The target is a VOC family protein from Alphaproteobacteria, and the sequence used here may be a single domain of it. Its binding site combines an exposed strand edge, a neighboring helix and the largely hydrophobic surface between them.

Target sequence: MGEGTHVAFRVENRAMVHAFHAAGLRAGGKDNGAPGLRPRYGASYYAAFILDPDGINVEAVCYAMEEPSASVDGDAP

Starting design, a 71-residue minibinder: LKRMRVVIEKDGKKVGEAEAFTNSEVFEAAIIFVYAVLRKRKKSRERLRYTFYAYVEGENKPIVFEIEFED

Backbone model:
């Protein structure tokens, strides 16, 4: 199995990070970090994490600081 | 709901496909694919990268994301 493997979904916006997280929960994974900024990894690092049933950490990340015009995704810090 | 055709590519070649009707179903298909890849790796130290394209009926621009596997 993928012991010690990291799996990352690189997505282009924060809404997709949220969609990933919801899909992971629906697929039987456990929440391992709700969608949000992770300043330790970088100022614009926006990610969510799911633990699959075998304990593999699967993440989705985007590097968008914020959408330019009227932001409607509700992710203001 | 509009039908979405999901195409999975590795190195520019189609290696899989799925059908979906929501963005959530697209990510579910992607997660199932991830589990299949992990099962097949057999602890190989292999860096893998796949690109997912979800083509929505009636639209030109697909939803695109990448999945990367790394030890």
């Amino acid at each position: 199995m993928g012991e010690g493997t990291h799996v990352a979904f690189r997505v282009e916006n924060r809404a997709m990070v949220h969609a990933f997280h919801a899909a992971g929960l629906r697929a039987g994974g456990k929440d391992n970090g709700a969608p949000g900024l992770r300043p330790r990894y970088g100022a614009s690092y926006y990610a969510a994490f799911i633990l699959d049933p075998d304990g593999i950490n699967v993440e989705a990340v985007c590097y968008a600081m914020e959408e330019p015009s009227a932001s409607v995704d509700g992710d203001a810090p | 709901l509009k039908r979405m055709r999901v195409v999975i590519e590795k190195d520019g070649k189609k290696v899989g496909e799925a059908e979906a009707f929501t963005n959530s179903e697209v990510f579910e298909a992607a997660i199932i694919f991830v589990y299949a890849v992990l099962r097949k790796r057999k602890k190989s130290r292999e860096r893998l990268r796949y690109t997912f394209y979800a083509y929505v009926e009636g639209e030109n621009k697909p939803i695109v994301f990448e999945i990367e596997f790394e030890d």

Every structure and binding effect described here is a computational prediction, not a measurement.

In the starting design, the binder's first helix lays Phe27, Ala30, Ile31, Val34, Tyr35 and Leu38 across the site, while its Glu28 forms a salt bridge with target Arg26. The binder's fourth strand runs along the target's strand edge, with Glu66, Glu68 and Glu70 making backbone hydrogen bonds to target Arg10, Ala8 and His6, respectively. Each mutant is made from the best design so far and compared with it, and all changes are in the binder.

The first mutant is Val34→Leu + Glu68→Lys. Val34, on the helix, rests against target Val7 and Phe9, and Glu68, on the strand, pairs with the backbone of target Ala8. When these changes enter the starting design, predicted binding weakens. No reliable bound arrangement emerges. Leucine may crowd the interface, or the charge reversal may be unfavorable, but the two effects cannot be separated.

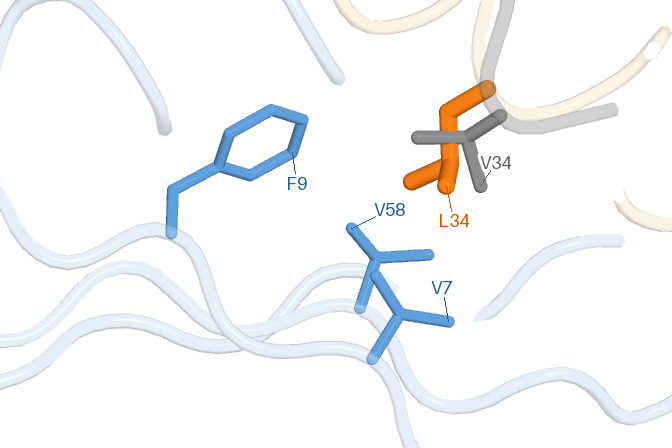
Val34→Leu is shown with the old side chain in gray, the new one in orange, and target Val7, Phe9 and Val58 in blue. In every panel, a dashed line is a polar contact in that particular model; a bond that most other predictions lack is treated as absent in the text.

Phe27→Asp + Phe65→Pro replaces two aromatic residues. Both touch target Phe9, Val11 and Met16, and Phe27 also reaches target Ala19 and Phe20. Predicted affinity declines from that of the starting design, and the binder's placement becomes uncertain. Either change could be responsible: aspartate brings a charge to a hydrophobic patch, and proline removes a backbone hydrogen-bond donor and tends to distort strands.

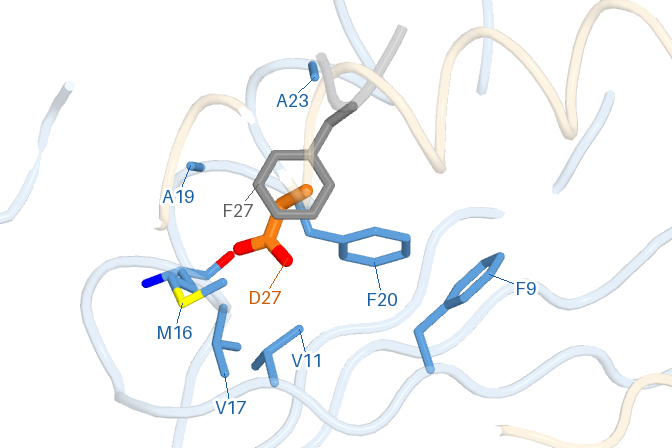
Phe27→Asp is shown among target residues including Phe9, Val11, Met16, Ala19 and Phe20.

Ala30→Tyr + Leu38→Ser alters the helix where Ala30 meets target Phe9 and Leu38 meets target Val7 and Ile56. With both changes present, the binder's hold is expected to loosen. There is no dependable model of this complex. Tyrosine may be too large for the space alanine occupies, while serine would give up most of leucine's nonpolar surface.

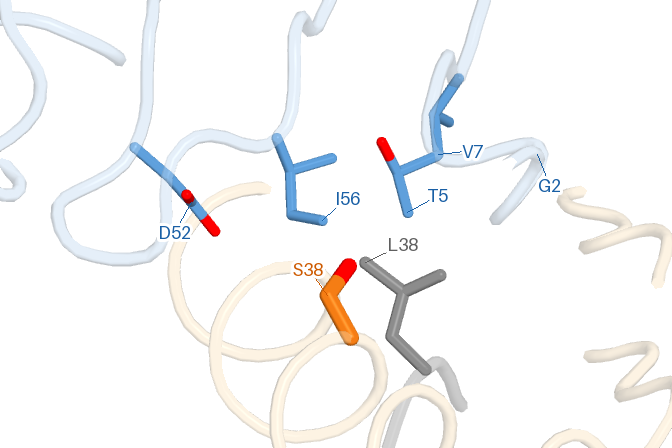
Leu38→Ser is shown near target Thr5, Val7, Asp52 and Ile56.

Consider Ile32→Leu, at a helix position with no consistent target contact. It makes essentially no difference to predicted binding. Leucine does not engage the target either, so this similar side chain is probably tolerated because it lies outside the interface. The change is not kept.

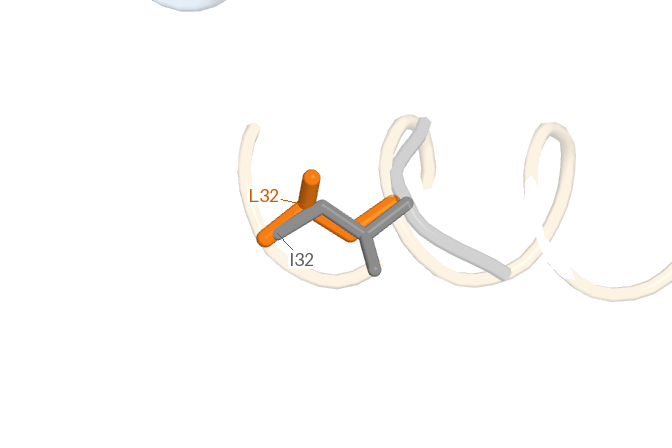
Ile32→Leu is shown with no target residue close enough to draw.

In Ser24→Ile + Val64→Leu, both original residues lie at the margin: Ser24 on the helix grazes target Ala23 and Arg26, and Val64 on the strand just reaches target Glu12. Computed binding under this pair is impaired. The binder finds no well-defined position, so contacts cannot explain the loss or assign it to one change.

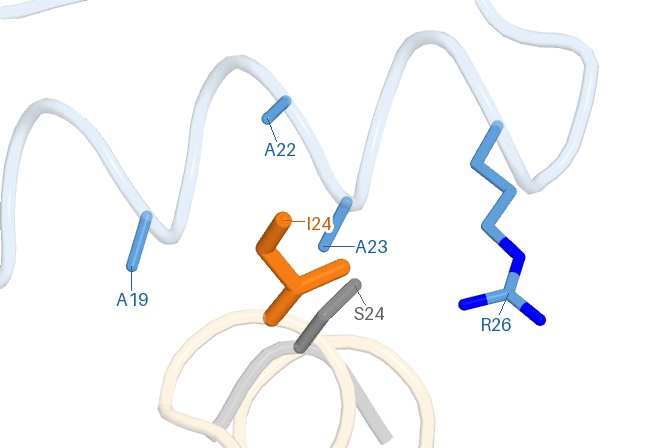
Ser24→Ile is shown beside target Ala19, Ala22, Ala23 and Arg26.

Ala30→Leu, on its own, enlarges the small side chain facing target Phe9. In this mutant, predicted recognition of the target is poorer, and the complex cannot be modelled with confidence. Leucine is nonpolar like alanine, so size is the likely problem: a methyl group may let the helix approach the target's ring more closely.

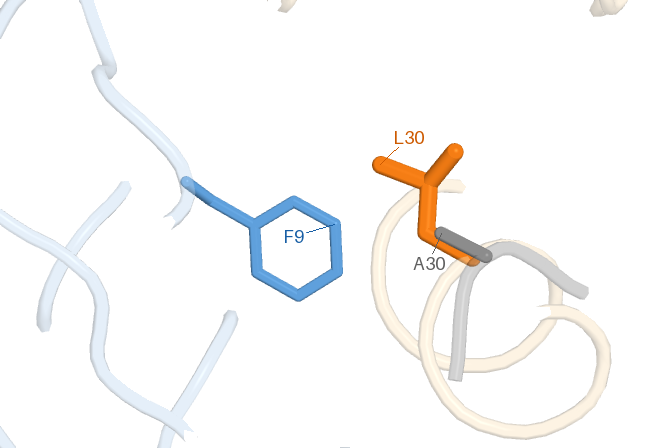
Ala30→Leu is shown against target Phe9.

Val34→Lys puts a charged residue where valine contacts target Val7 and Phe9. When it is introduced, modelled binding weakens, leaving no trustworthy structure to inspect. Burying a charge against these nonpolar residues would probably be costly. The earlier mutant with leucine here also lost ground, so size may matter too, though that mutant had a second change.

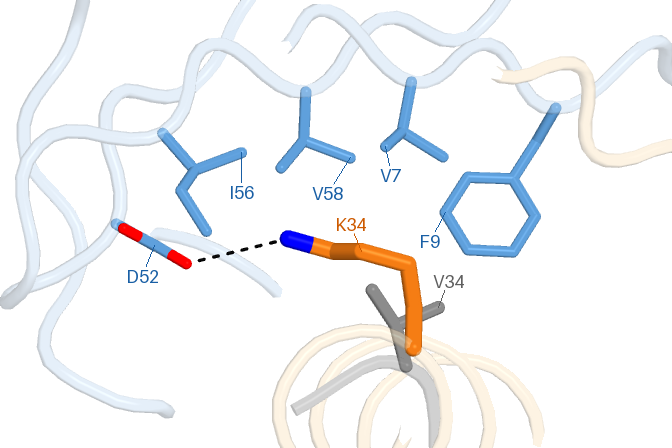
Val34→Lys is shown with target Val7, Phe9, Asp52, Ile56 and Val58.

Lys43→Tyr + Glu66→Tyr changes a loop residue with no lasting target contact and a strand residue that pairs with the backbone of target Arg10. Computed affinity falls, and the binding mode is unresolved. Tyrosine can make the same backbone bond, so the cause is unclear. Losing a negative charge near the target's arginine is one possibility.

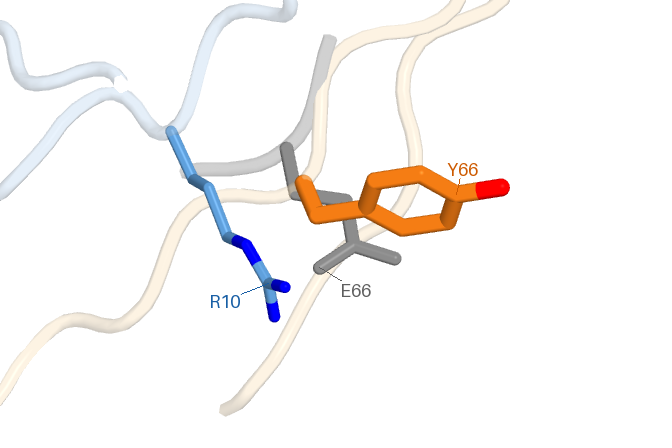
Glu66→Tyr is shown by target Arg10, with the mutant laid onto the earlier design's pose.

Ile63→Leu + Phe65→Val alters the strand where Ile63 touches target Met16 and Phe65 covers target Phe9, Val11 and Met16. With this pair in place, the binder's grip is predicted to slacken, and no convincing complex forms in the model. Valine may be too short to cover that patch. Both mutants that remove Phe65 fare worse, although neither isolates it. The starting design remains the best design so far.

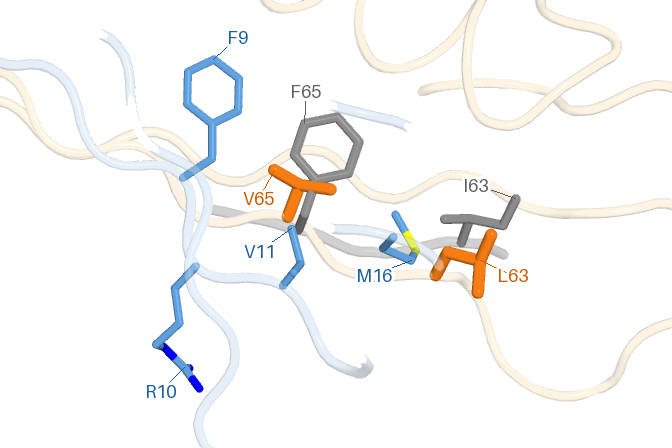
Ile63→Leu + Phe65→Val is shown with target Phe9, Arg10, Val11 and Met16.

Now take Ser24→Val + Phe69→Ile. Ser24 only brushes target Ala23 and Arg26, while Phe69 on the strand lies against target Val7. The pair greatly helps predicted binding, and this mutant becomes the best design so far. Val24 nestles against Ala19, Ala22, Ala23 and Arg26 of the target helix, and Ile69 keeps the contact with target Val7. Binder Ile31 also gains target Phe9, while binder Glu28 loses target Ala23. A compact nonpolar group plausibly suits this alanine-rich surface, but neither change is tested alone. The earlier loss with isoleucine at position 24 could reflect its extra bulk or the accompanying Val64→Leu.

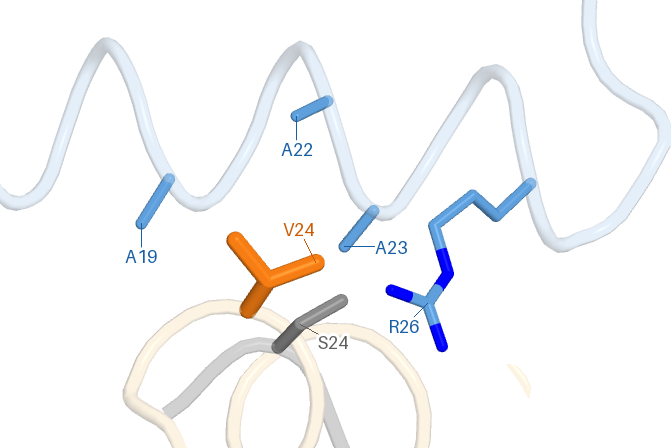
Ser24→Val is shown beside target Ala19, Ala22, Ala23 and Arg26.

Ala30→Leu + Tyr35→Ile is made on this new background, where Ala30 faces target Phe9 and Tyr35 leans on target Asp52 and Pro53. Predicted binding is severely impaired, with no credible placement of the binder. Leucine at position 30 was already unfavorable alone in the starting design, and trading a flat ring for a branched side chain at 35 may add to the cost.

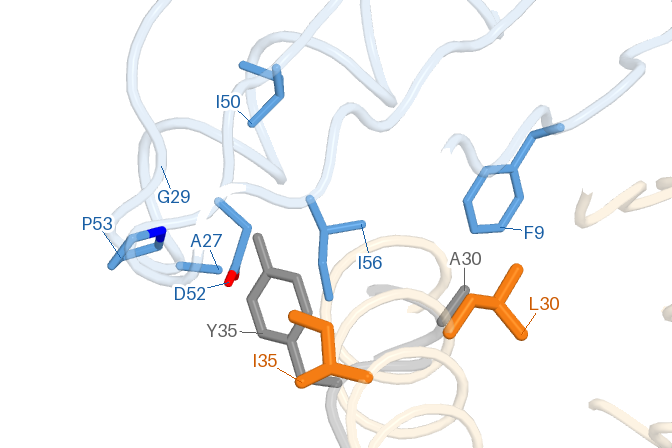
Ala30→Leu + Tyr35→Ile is shown with target residues including Phe9, Ala27, Asp52 and Pro53.

Glu70→Tyr changes the strand residue that pairs with the backbone of target His6. In this mutant, computed recognition is about the same. Tyr70 retains the hydrogen bond and adds side-chain contact with that histidine, while binder Tyr35 loses touch with target Pro53. The backbone pairing is probably what matters most here, and the change is not carried forward.

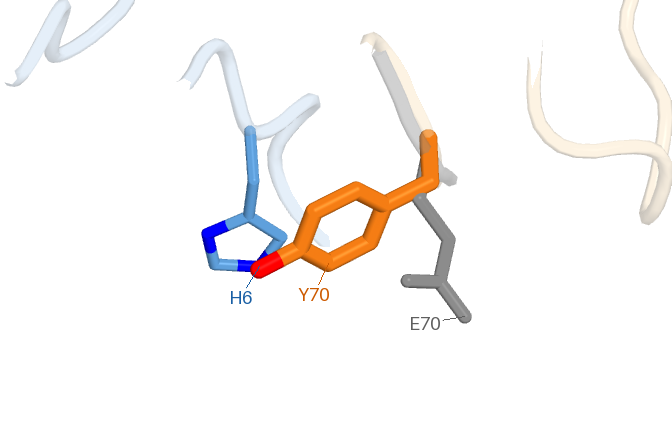
Glu70→Tyr is shown next to target His6.

Asn23→Leu + Ile67→Val involves a helix residue touching target Met16 and a strand residue touching target Phe9. When the pair is introduced into the best design so far, predicted binding improves, and both changes are kept. Leu23 reaches target Ala19 as well as Met16, while Val67 stays against target Phe9. Leucine probably matches this nonpolar surface better than asparagine's amide does, though the smaller residue at 67 may also contribute.

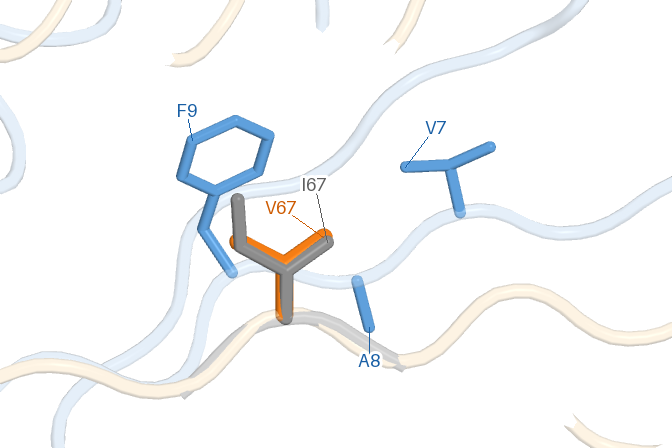
Ile67→Val is shown with target Val7, Ala8 and Phe9.

Tyr35→Phe removes only the hydroxyl from the ring that lies on target Asp52 and Pro53. Predicted affinity rises above that of the best design so far, and the change is carried forward. Phe35 keeps both contacts and adds target Ala27 and Gly29, and binder Ile31 now meets target Gly24. Without a polar group that needs water or a hydrogen-bond partner, the ring can probably settle more snugly into the site.

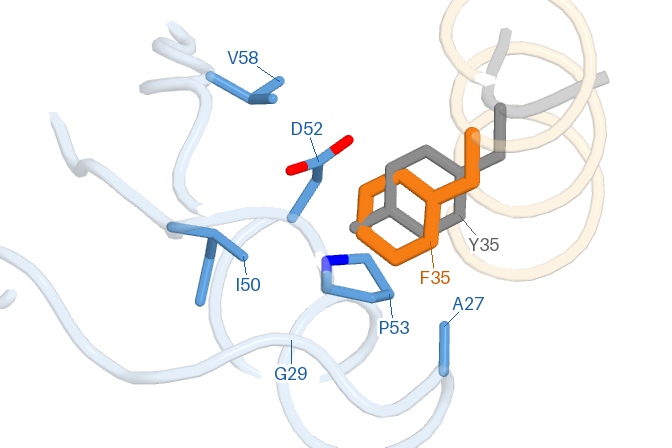
Tyr35→Phe is shown among target Ala27, Gly29, Ile50, Asp52, Pro53 and Val58.

Ile31→Lys + Asp71→Asn changes a central residue and the terminal one. Ile31 contacts target Phe9, Phe20, Ala23 and Gly24, and Asp71 hydrogen-bonds to target Thr5. With these changes present, the binder's hold is expected to loosen sharply. Lys31 only skims target Phe9 and Asp52, and Asn71 makes glancing contact with target Gly4 and Thr5. Binder Phe35 trades target Ala27 and Gly29 for Val58, binder Val34 loses target Phe9, and binder Phe65 gains target Met16. A charge in the hydrophobic center is the likelier cause, although the terminal hydrogen bond is lost too.

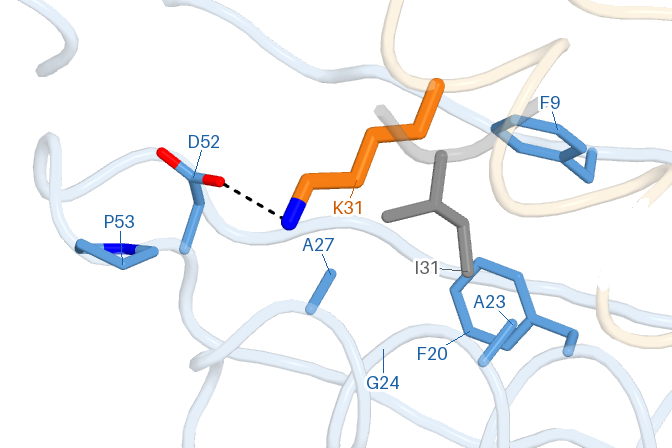
Ile31→Lys is shown with target residues including Phe9, Phe20, Ala23, Gly24 and Asp52.

Turn to Asp71→Thr, which alters only the residue hydrogen-bonded to target Thr5. It leaves predicted binding about where it was and is not kept. Thr71 makes only faint contact with target Thr5, which suggests that the bond is dispensable and points further toward Lys31 as the trouble in the previous mutant.

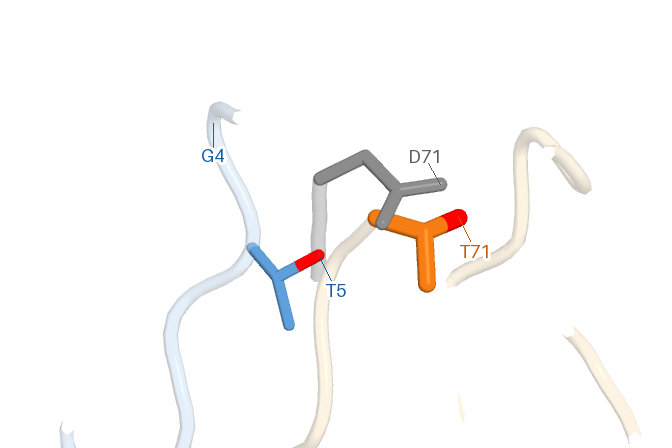
Asp71→Thr is shown near target Gly4 and Thr5.

Ala30→Gln + Phe35→Ala enlarges the residue facing target Phe9 and removes the ring that touches target Ala27, Gly29, Asp52 and Pro53. Modelled binding under this pair is greatly impaired. Gln30 still contacts target Phe9, but Ala35 retains only a light touch on target Asp52. Neighboring contacts shift as well: binder Ile31 loses target Gly24, binder Val34 moves from target Phe9 to Val7, and binder Leu38 from target Val7 to Thr5. The missing ring and the bulkier, polar glutamine may both help unseat the helix.

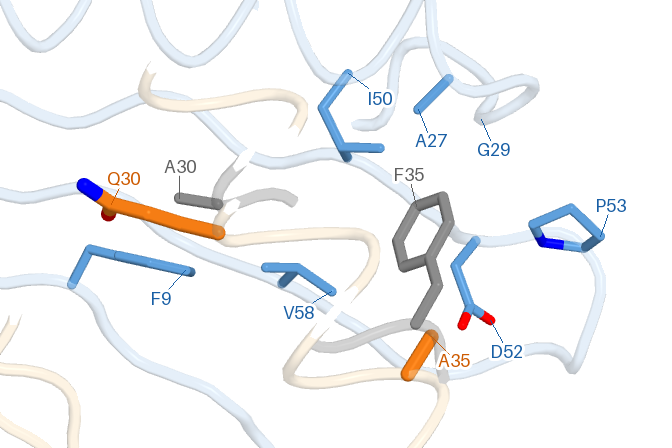
Ala30→Gln + Phe35→Ala is shown with target residues including Phe9, Ala27, Gly29, Asp52 and Pro53.

The best design overall carries Asn23→Leu + Ser24→Val + Tyr35→Phe + Ile67→Val + Phe69→Ile. Its predicted binding is far better than the starting design's, and its interface is modelled with confidence.

Final sequence: LKRMRVVIEKDGKKVGEAEAFTLVEVFEAAIIFVFAVLRKRKKSRERLRYTFYAYVEGENKPIVFEVEIED

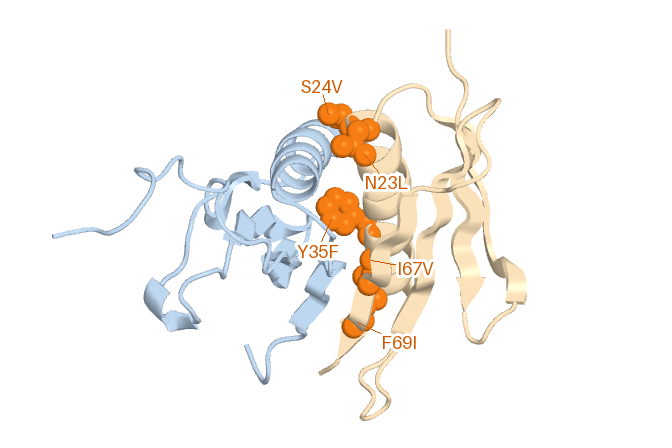
The whole final complex is shown with the target in pale blue, the binder in pale orange, and side chains that differ from the start as orange spheres.

The predictions favor a binder that covers target Phe9 and the adjacent helix with a closely fitted hydrophobic face. On the binder's helix, that means an aromatic ring at 27, a small alanine at 30, and aliphatic side chains at 31, 34 and 38. At 35, phenylalanine is preferred to tyrosine, the one gain traced to a single change. Leucine at 23 and valine at 24 appear to suit the target helix, beside the salt bridge from binder Glu28 to target Arg26, whose importance is untested.

On the binder's strand, the favored design keeps backbone pairing through 66, 68 and 70, phenylalanine at 65, and branched nonpolar residues at 67 and 69. Positions 32, 70 and 71 each tolerate the single change tried there. The predictions argue most directly against extra bulk at 30 and lysine at 34. With less certainty, because the changes come in pairs, they also argue against charge at 27 or 31, a small polar residue at 38, and losing the ring at 35 or 65.